Student: The site centres on a tyrosine in a loop of the target, a helix-turn-helix domain-containing protein from an unclassified Nocardia.

The target sequence is: MALSEAQAKVLGALARGQPLTTQELSTRTELAATTVRAAATSLTHDGWTANTDGIPTYWRITDCGLRLVATRPYREYRTTNA

The starting nanobody is: QVQLVESGGGSVQAGGSLRLSCAASGKLTSGYLVGWFRQAPGKEREGVAALDIRLGTTYYADSVKGRFTVSLDNAKNTVYLQMNSLKPEDTALYYCAAIDLYYLSPSGGKLKSYWGQGTQVTVSA

Predicted complex (target, then binder):
Amino acid sequence: MALSEAQAKVLGALARGQPLTTQELSTRTELAATTVRAAATSLTHDGWTANTDGIPTYWRITDCGLRLVATRPYREYRTTNA
Amino acid sequence: QVQLVESGGGSVQAGGSLRLSCAASGKLTSGYLVGWFRQAPGKEREGVAALDIRLGTTYYADSVKGRFTVSLDNAKNTVYLQMNSLKPEDTALYYCAAIDLYYLSPSGGKLKSYWGQGTQVTVSA
């Protein structure tokens, strides 16, 4: 299944393995928080990310998600600091 | 494994204060988000306050901002919730929680979390 642009951006922002809140993802991806939550929820449903029940919700990439984001369709979405 | 035990609940009149404590049996390392949830009868459980140990960042529900303060005493391995200016709407069972943000192999789409059994807070008009 191909990821949407929003899903790829969210997965890419989580690619370093760091847990991030919805707001942090919104800031890093420049997507609205509602868009981020929908994308991250879809990624979680498919096993690419995981979350918390909490305040706030934290999102983190899974081992499967790490393998996905390393593939050619998605690896350029990975956000790294130079 | 982390075991959490809450204390400090009780009855208080509106405008009063209480301090909840959550003693942890295992070390609360920097990879944890720790905090408090509450559930009133007939309502869904809601997050109240949380502290990201690594960043030191605190988070609060809008309904408690300015009135409640979450903190951690590393030496005592204890999470606190200072509750001031209490209102009848704050009446609930309060739970301490610790969530391992860095648990490597989450399953079922959820990060690993640990929960206390809860302590009752009752605020009279």
């Amino acid at each position: 299944m191909a990821l949407s642009e929003a899903q790829a951006k969210v997965l890419g922002a989580l690619a370093r393995g760091q847990p991030l809140t919805t707001q942090e993802l919104s800031t890093r991806t420049e997507l609205a928080a509602t868009t981020v939550r929908a994308a991250a929820t879809s990624l979680t449903h498919d096993g690419w990310t995981a979350n918390t029940d909490g305040i706030p919700t934290y999102w983190r990439i899974t081992d499967c998600g790490l393998r996905l984001v390393a593939t050619r369709p998605y690896r350029e979405y990975r956000t790294t600091n130079a | 494994q982390v075991q959490l035990v809450e204390s400090g609940g009780g009855s208080v009149q509106a405008g009063g204060s209480l301090r909840l404590s959550c003693a942890a049996s295992g070390k609360l390392t920097s990879g944890y988000l720790v905090g408090w949830f509450r559930q009133a009868p007939g309502k869904e459980r809601e997050g109240v306050a949380a502290l990201d140990i690594r960043l030191g960042t605190t988070y609060y529900a809008d309904s408690v901002k300015g009135r409640f303060t979450v903190s951690l005493d590393n030496a005592k391995n204890t999470v606190y919730l200072q509750m001031n200016s209490l209102k009848p709407e704050d009446t609930a069972l309060y739970y301490c929680a610790a969530i391992d943000l860095y648990y490597l192999s989450p399953s079922g789409g959820k990060l690993k979390s640990y929960w206390g059994q809860g302590t009752q807070v009752t605020v009279s008009a």

Numbering runs sequentially along each chain, with no antibody scheme. How do the two meet?

Tutor: That tyrosine, Y58, is contacted by the nanobody's L33, D52, Y59 and L101, while CDR3 also reaches the target's strand residues N51 and R60. Every structure here is predicted, and each verdict on binding is computed from those structures rather than measured.

Student: Can the variant with Y103Q, L104V, G109N and L111Y out-bind the starting design?

Tutor: No, it is predicted to fall short. Originally, the backbones of binder residues 103 and 104 hydrogen-bond to target R60, and those of 109 and 111 to target N51. The variant has no reliable placement, and no single edit can be blamed.

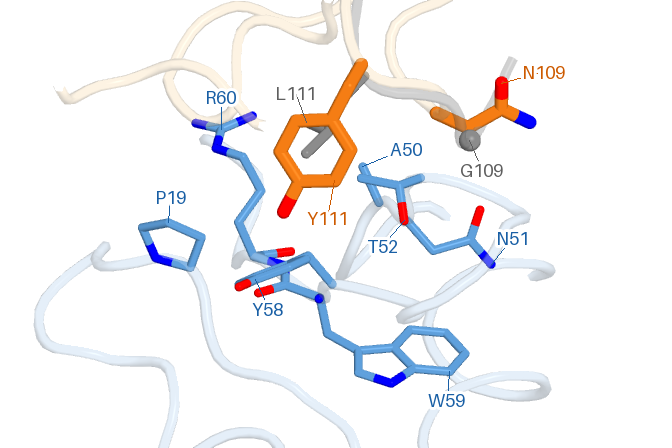
L111Y and G109N near target A50, N51, T52 and R60, with old side chains gray, new ones orange and target residues blue. The close-ups each come from a single predicted structure, whose polar contacts are dashed; the discussion ignores those that don't recur across predictions.

Student: Does D100N improve binding?

Tutor: No, predicted binding is neither better nor worse. Neither side chain holds a steady contact from this CDR3 position. Binder L104 gains contact with target T62, while binder L101 and Y103 lose their backbone bonds to R60. The start remains the running best.

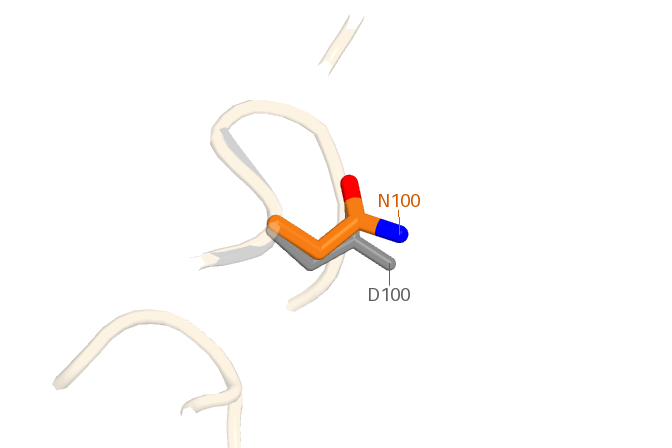
D100N, with no target residue close enough to draw.

Student: Is L111I favourable?

Tutor: No, unfavourable in the prediction. The leucine lies against target A50, N51 and T52, whereas isoleucine leaves the docking uncertain. Both are equally greasy, so branching next to the backbone probably fits this strand poorly.

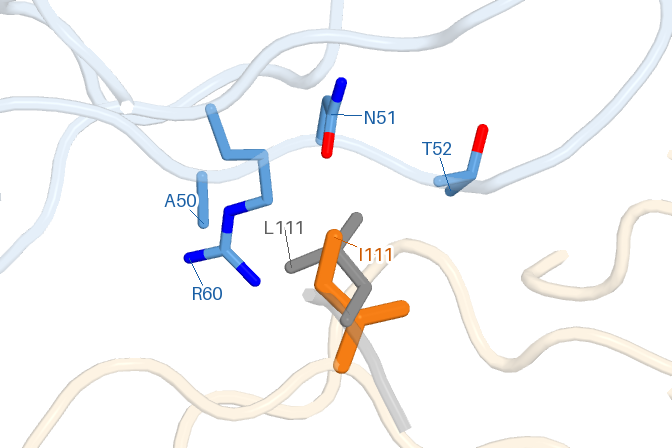
L111I beside target A50, N51, T52 and R60.

Student: Is L101F enhancing, neutral or detrimental?

Tutor: Detrimental to predicted affinity. This CDR3 leucine nestles against target P19 and Y58, and with phenylalanine no dependable complex emerges. The space may demand a particular shape as well as a hydrophobic group.

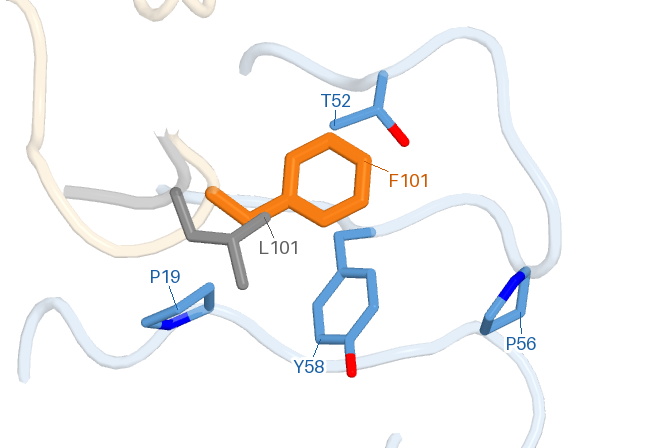
L101F laid onto the earlier pose, near target P19, T52, P56 and Y58.

Student: Can the L101V variant out-bind the running best?

Tutor: No, it is predicted to fall far short, and its placement is unresolved. Valine may be too short to span target P19 and Y58. With larger and smaller residues both losing, leucine looks closely matched.

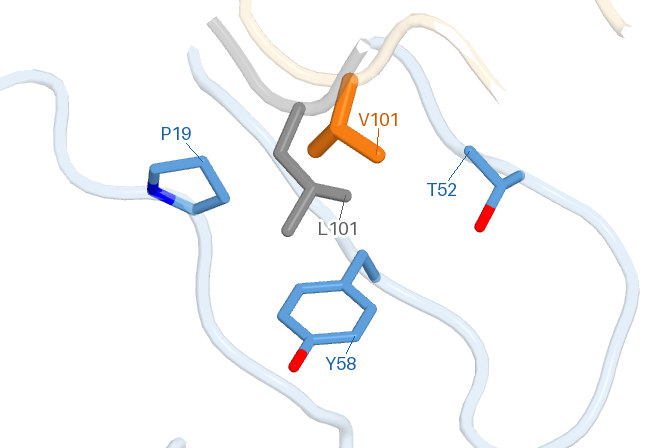
L101V near target P19, T52 and Y58.

Student: Do D52L, R54A, L104Y and K112I together improve binding?

Tutor: No, modelled binding is about level. Binder Y104 rests on target A50 and T62 and hydrogen-bonds to D63. But binder L52 only grazes target Y58, where aspartate made a hydrogen bond, and CDR3 loses bonds to R60 and N51. Binder positions 54 and 112 have no steady contact either way. Gains and losses may cancel, and nothing is kept.

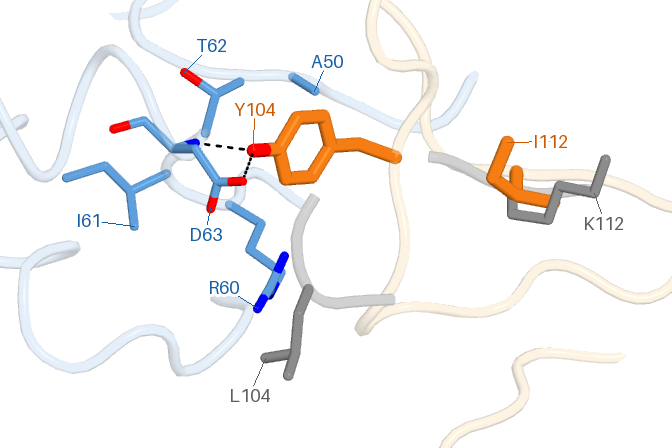
L104Y and K112I, with the old binder laid onto the new pose, near target A50, R60, T62 and D63.

Student: Is Y59S with L101K favourable?

Tutor: No, the prediction is strongly unfavourable, with no trustworthy docking. In CDR2, Y59 covers target I55 and P56 and hydrogen-bonds to Y58. Serine lacks that ring, and lysine brings charge to leucine's hydrophobic spot. Either could be responsible.

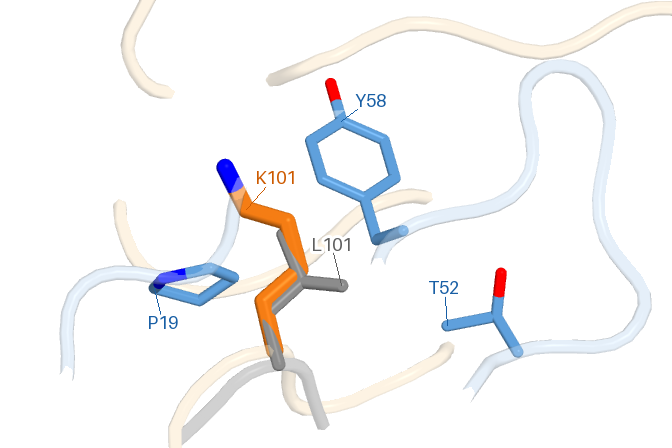
L101K near target P19, T52 and Y58.

Student: How would you classify K110Y?

Tutor: Severely detrimental, as computed. This CDR3 lysine forms a salt bridge with target D53 and a hydrogen bond to N51. Tyrosine cannot supply the positive charge, which plausibly explains why the variant finds no settled position.

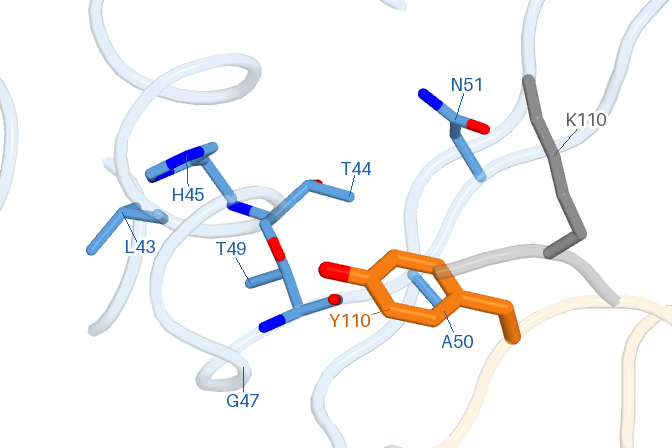
K110Y laid onto the earlier pose, near target T44, H45, A50 and N51.

Student: Can the variant with A50F and I99S out-bind the running best?

Tutor: No, it is expected to fall short. In CDR2, F50 presses on target G54 and I55, where alanine only brushed I55. But CDR3's S99 nearly gives up isoleucine's contact with target T52, and binder Y59 and K110 lose their hydrogen bonds to Y58 and N51. Added bulk in one place need not repay losses elsewhere.

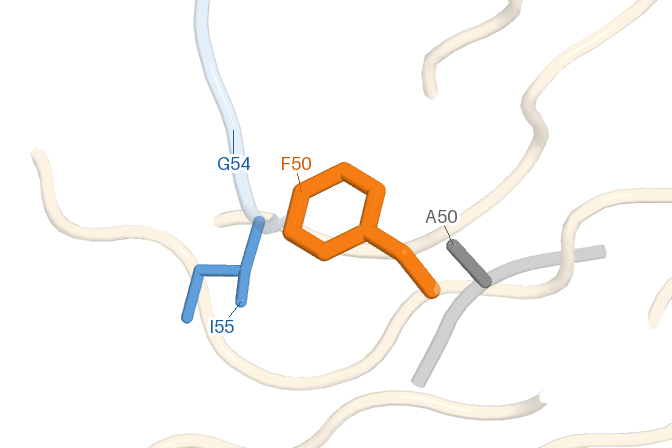
A50F beside target G54 and I55.

Student: Does L101Q with G109A improve binding?

Tutor: No, it is a large predicted regression, without a credible bound arrangement. Glutamine puts a polar amide where leucine met target P19 and Y58, and alanine replaces a glycine whose backbone pairs with target N51. The earlier losses at 101 make glutamine the suspect, though it isn't isolated.

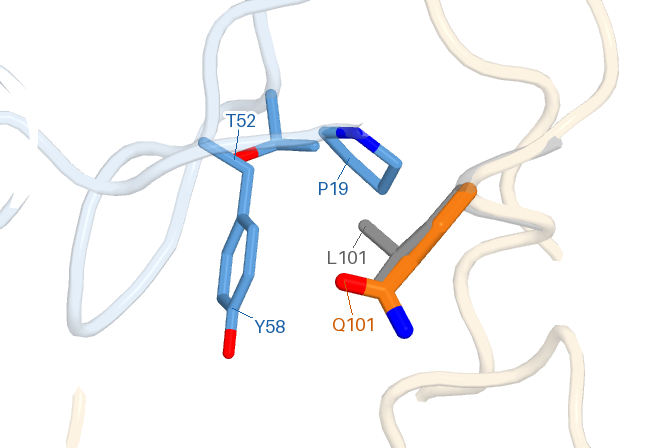
L101Q laid onto the earlier pose, near target P19, T52 and Y58.

Student: Is L111A favourable?

Tutor: No, it is modelled as unfavourable, and the docking is again uncertain. Alanine could still offer a backbone bond to target N51, so leucine's coverage of A50 through T52 seems to matter in itself.

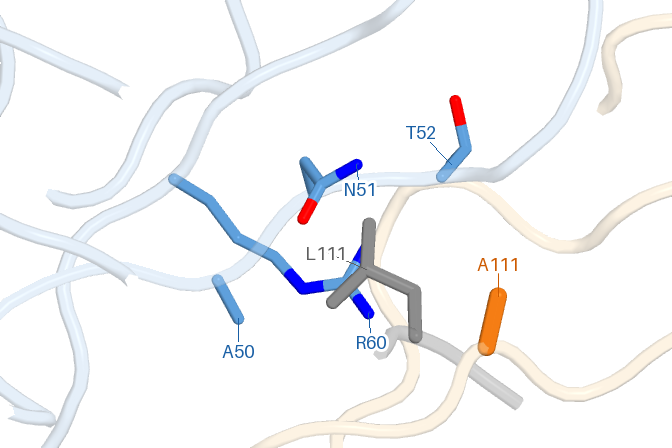
L111A beside target A50, N51, T52 and R60.

Student: Is D100N with P106D enhancing, neutral or detrimental?

Tutor: Enhancing, by prediction, and this becomes the running best. Binder P106 skimmed target A50, R60 and T62, while D106 has no steady contact. The other shifts repeat those of D100N alone. Since that variant tied, P106D appears to make the difference, at least alongside N100, though the contacts don't explain why.

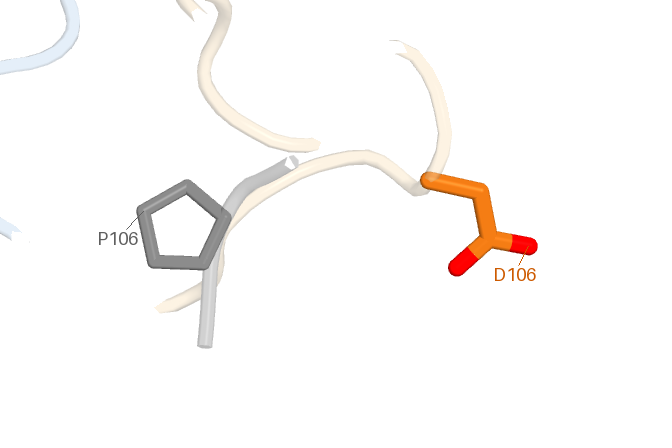
P106D, with the old binder laid onto the new pose and no target residue close enough to draw.

Student: Can the G109R variant out-bind this running best?

Tutor: Yes, the prediction says it can, and it is carried forward. Arginine keeps glycine's backbone pairing with target N51, leans on T44 and G47, and hydrogen-bonds to the backbones of T44 and H45. Those are helix residues near a turn, where exposed carbonyls would suit a long, positive hydrogen-bond donor.

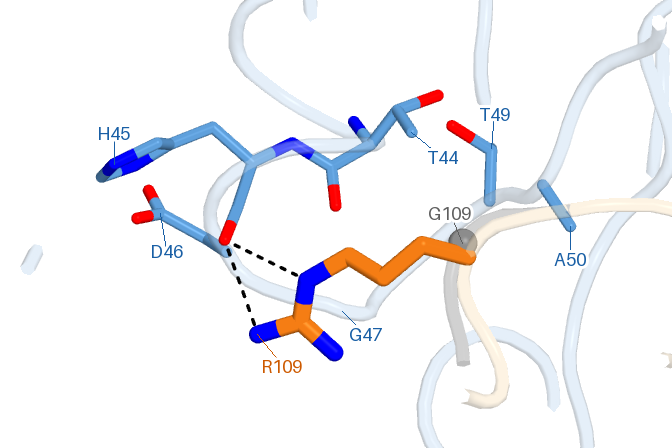
G109R near target T44, H45, D46 and G47.

Student: Do L33F, A50V, Y102F and R109N together improve binding?

Tutor: No, predicted binding regresses sharply, and no placement is convincing. Beforehand, binder L33 in CDR1 meets target Y58, binder A50 brushes I55, and binder Y102 meets P19. Asparagine probably lacks arginine's reach to the target helix, but the edits can't be separated.

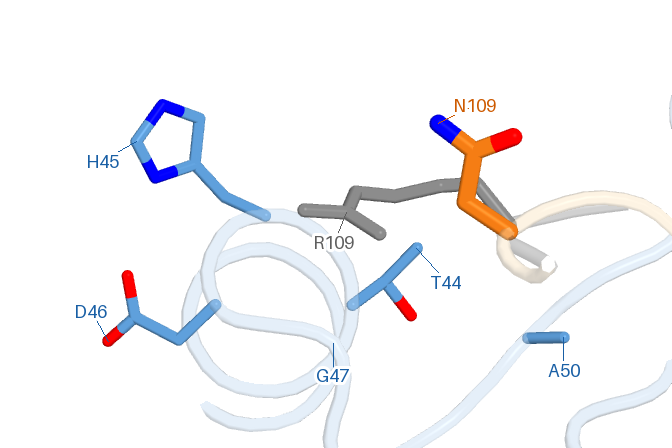
R109N near target T44, H45, D46 and G47.

Student: Is A50V with R54S favourable?

Tutor: No, it is computed to be unfavourable. Both edits lie in CDR2. Valine only skims target I55, as alanine did, and serine drops arginine's faint touch on target Q18. Such small changes don't account for the loss.

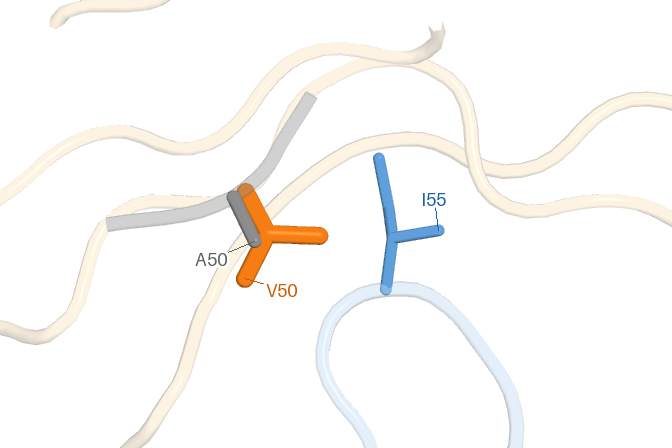
A50V beside target I55.

Student: How would you classify L55R, Y102F, L104G and S105T together?

Tutor: Strongly enhancing for predicted affinity, giving a new running best. In CDR2, L55 had no steady contact, but R55 forms a salt bridge with target E24 and hydrogen-bonds to P19's backbone. Binder F102 keeps tyrosine's contact with P19. Binder G104 trades leucine's contact with T62 for a backbone bond to R60, and T105 now grazes target A50 and R60.

The backbones of binder N100 and L101 also bond to R60, and L111 gains contact with target A50, while framework F37 eases off D53 and K110 sits less closely against N51. The new charge pair and a reseated CDR3 are both plausible causes, but neither is isolated.

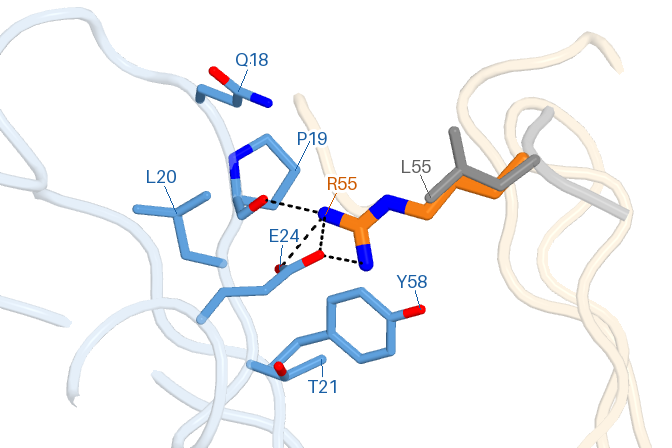
L55R near target P19, L20, T21, E24 and Y58.

Student: Can the R109K variant out-bind the running best?

Tutor: No, it is predicted to tie, so arginine stays. Lysine keeps the backbone pairing with target N51 and the contact and hydrogen bond with H45, but lets go of T44. A long cation reaching H45 seems sufficient.

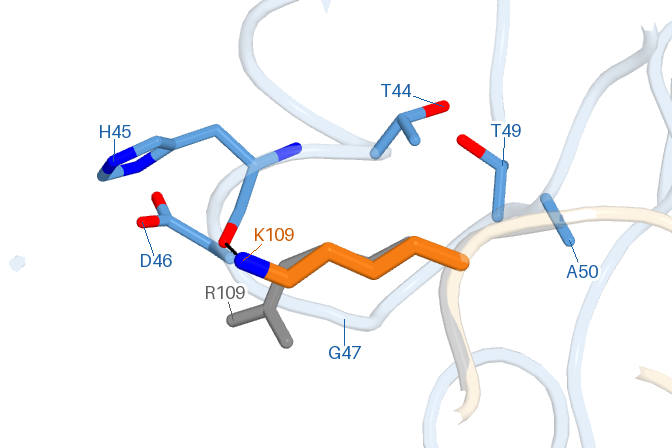
R109K near target T44, H45, D46 and G47.

Student: Which design is best overall?

Tutor: The one carrying L55R, D100N, Y102F, L104G, S105T, P106D and G109R. It has a confidently modelled interface and is predicted to bind far better than the start.

Its sequence is: QVQLVESGGGSVQAGGSLRLSCAASGKLTSGYLVGWFRQAPGKEREGVAALDIRRGTTYYADSVKGRFTVSLDNAKNTVYLQMNSLKPEDTALYYCAAINLFYGTDSGRKLKSYWGQGTQVTVSA

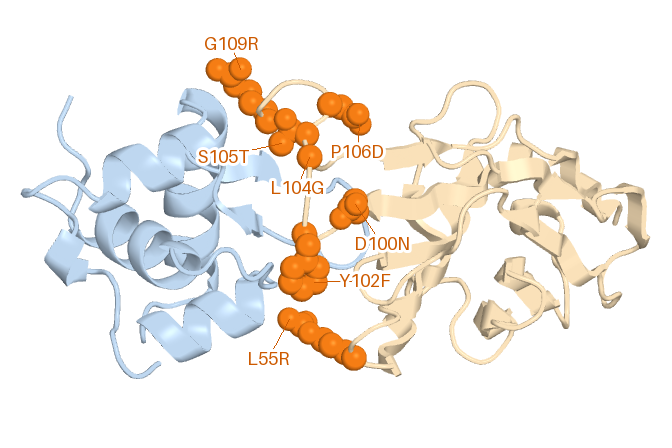
The whole final complex, with the target pale blue, the binder pale orange and side chains that differ from the start as orange spheres.

Student: So what does this target want from a binder?

Tutor: The predictions favour leucine at binder 101, against target P19 and Y58, and at 111, along target A50 to T52. They favour lysine at 110 for target D53, and arginine or lysine at 109 for the backbone around H45. CDR3's own backbone bonds to target N51 and R60 accompany these.

The best design also offers R55 to target E24, surrounds target Y58 with L33, D52 and Y59, and sets I99 on T52, although those positions are only tested in combination. Aspartate is preferred to proline at binder 106, at least with N100.

The predictions argue against resizing or rebranching either key leucine, and against trading the charge at 110 for a ring. Larger residues at binder 50 and polar ones at 101 also look risky, though they appear only alongside other edits.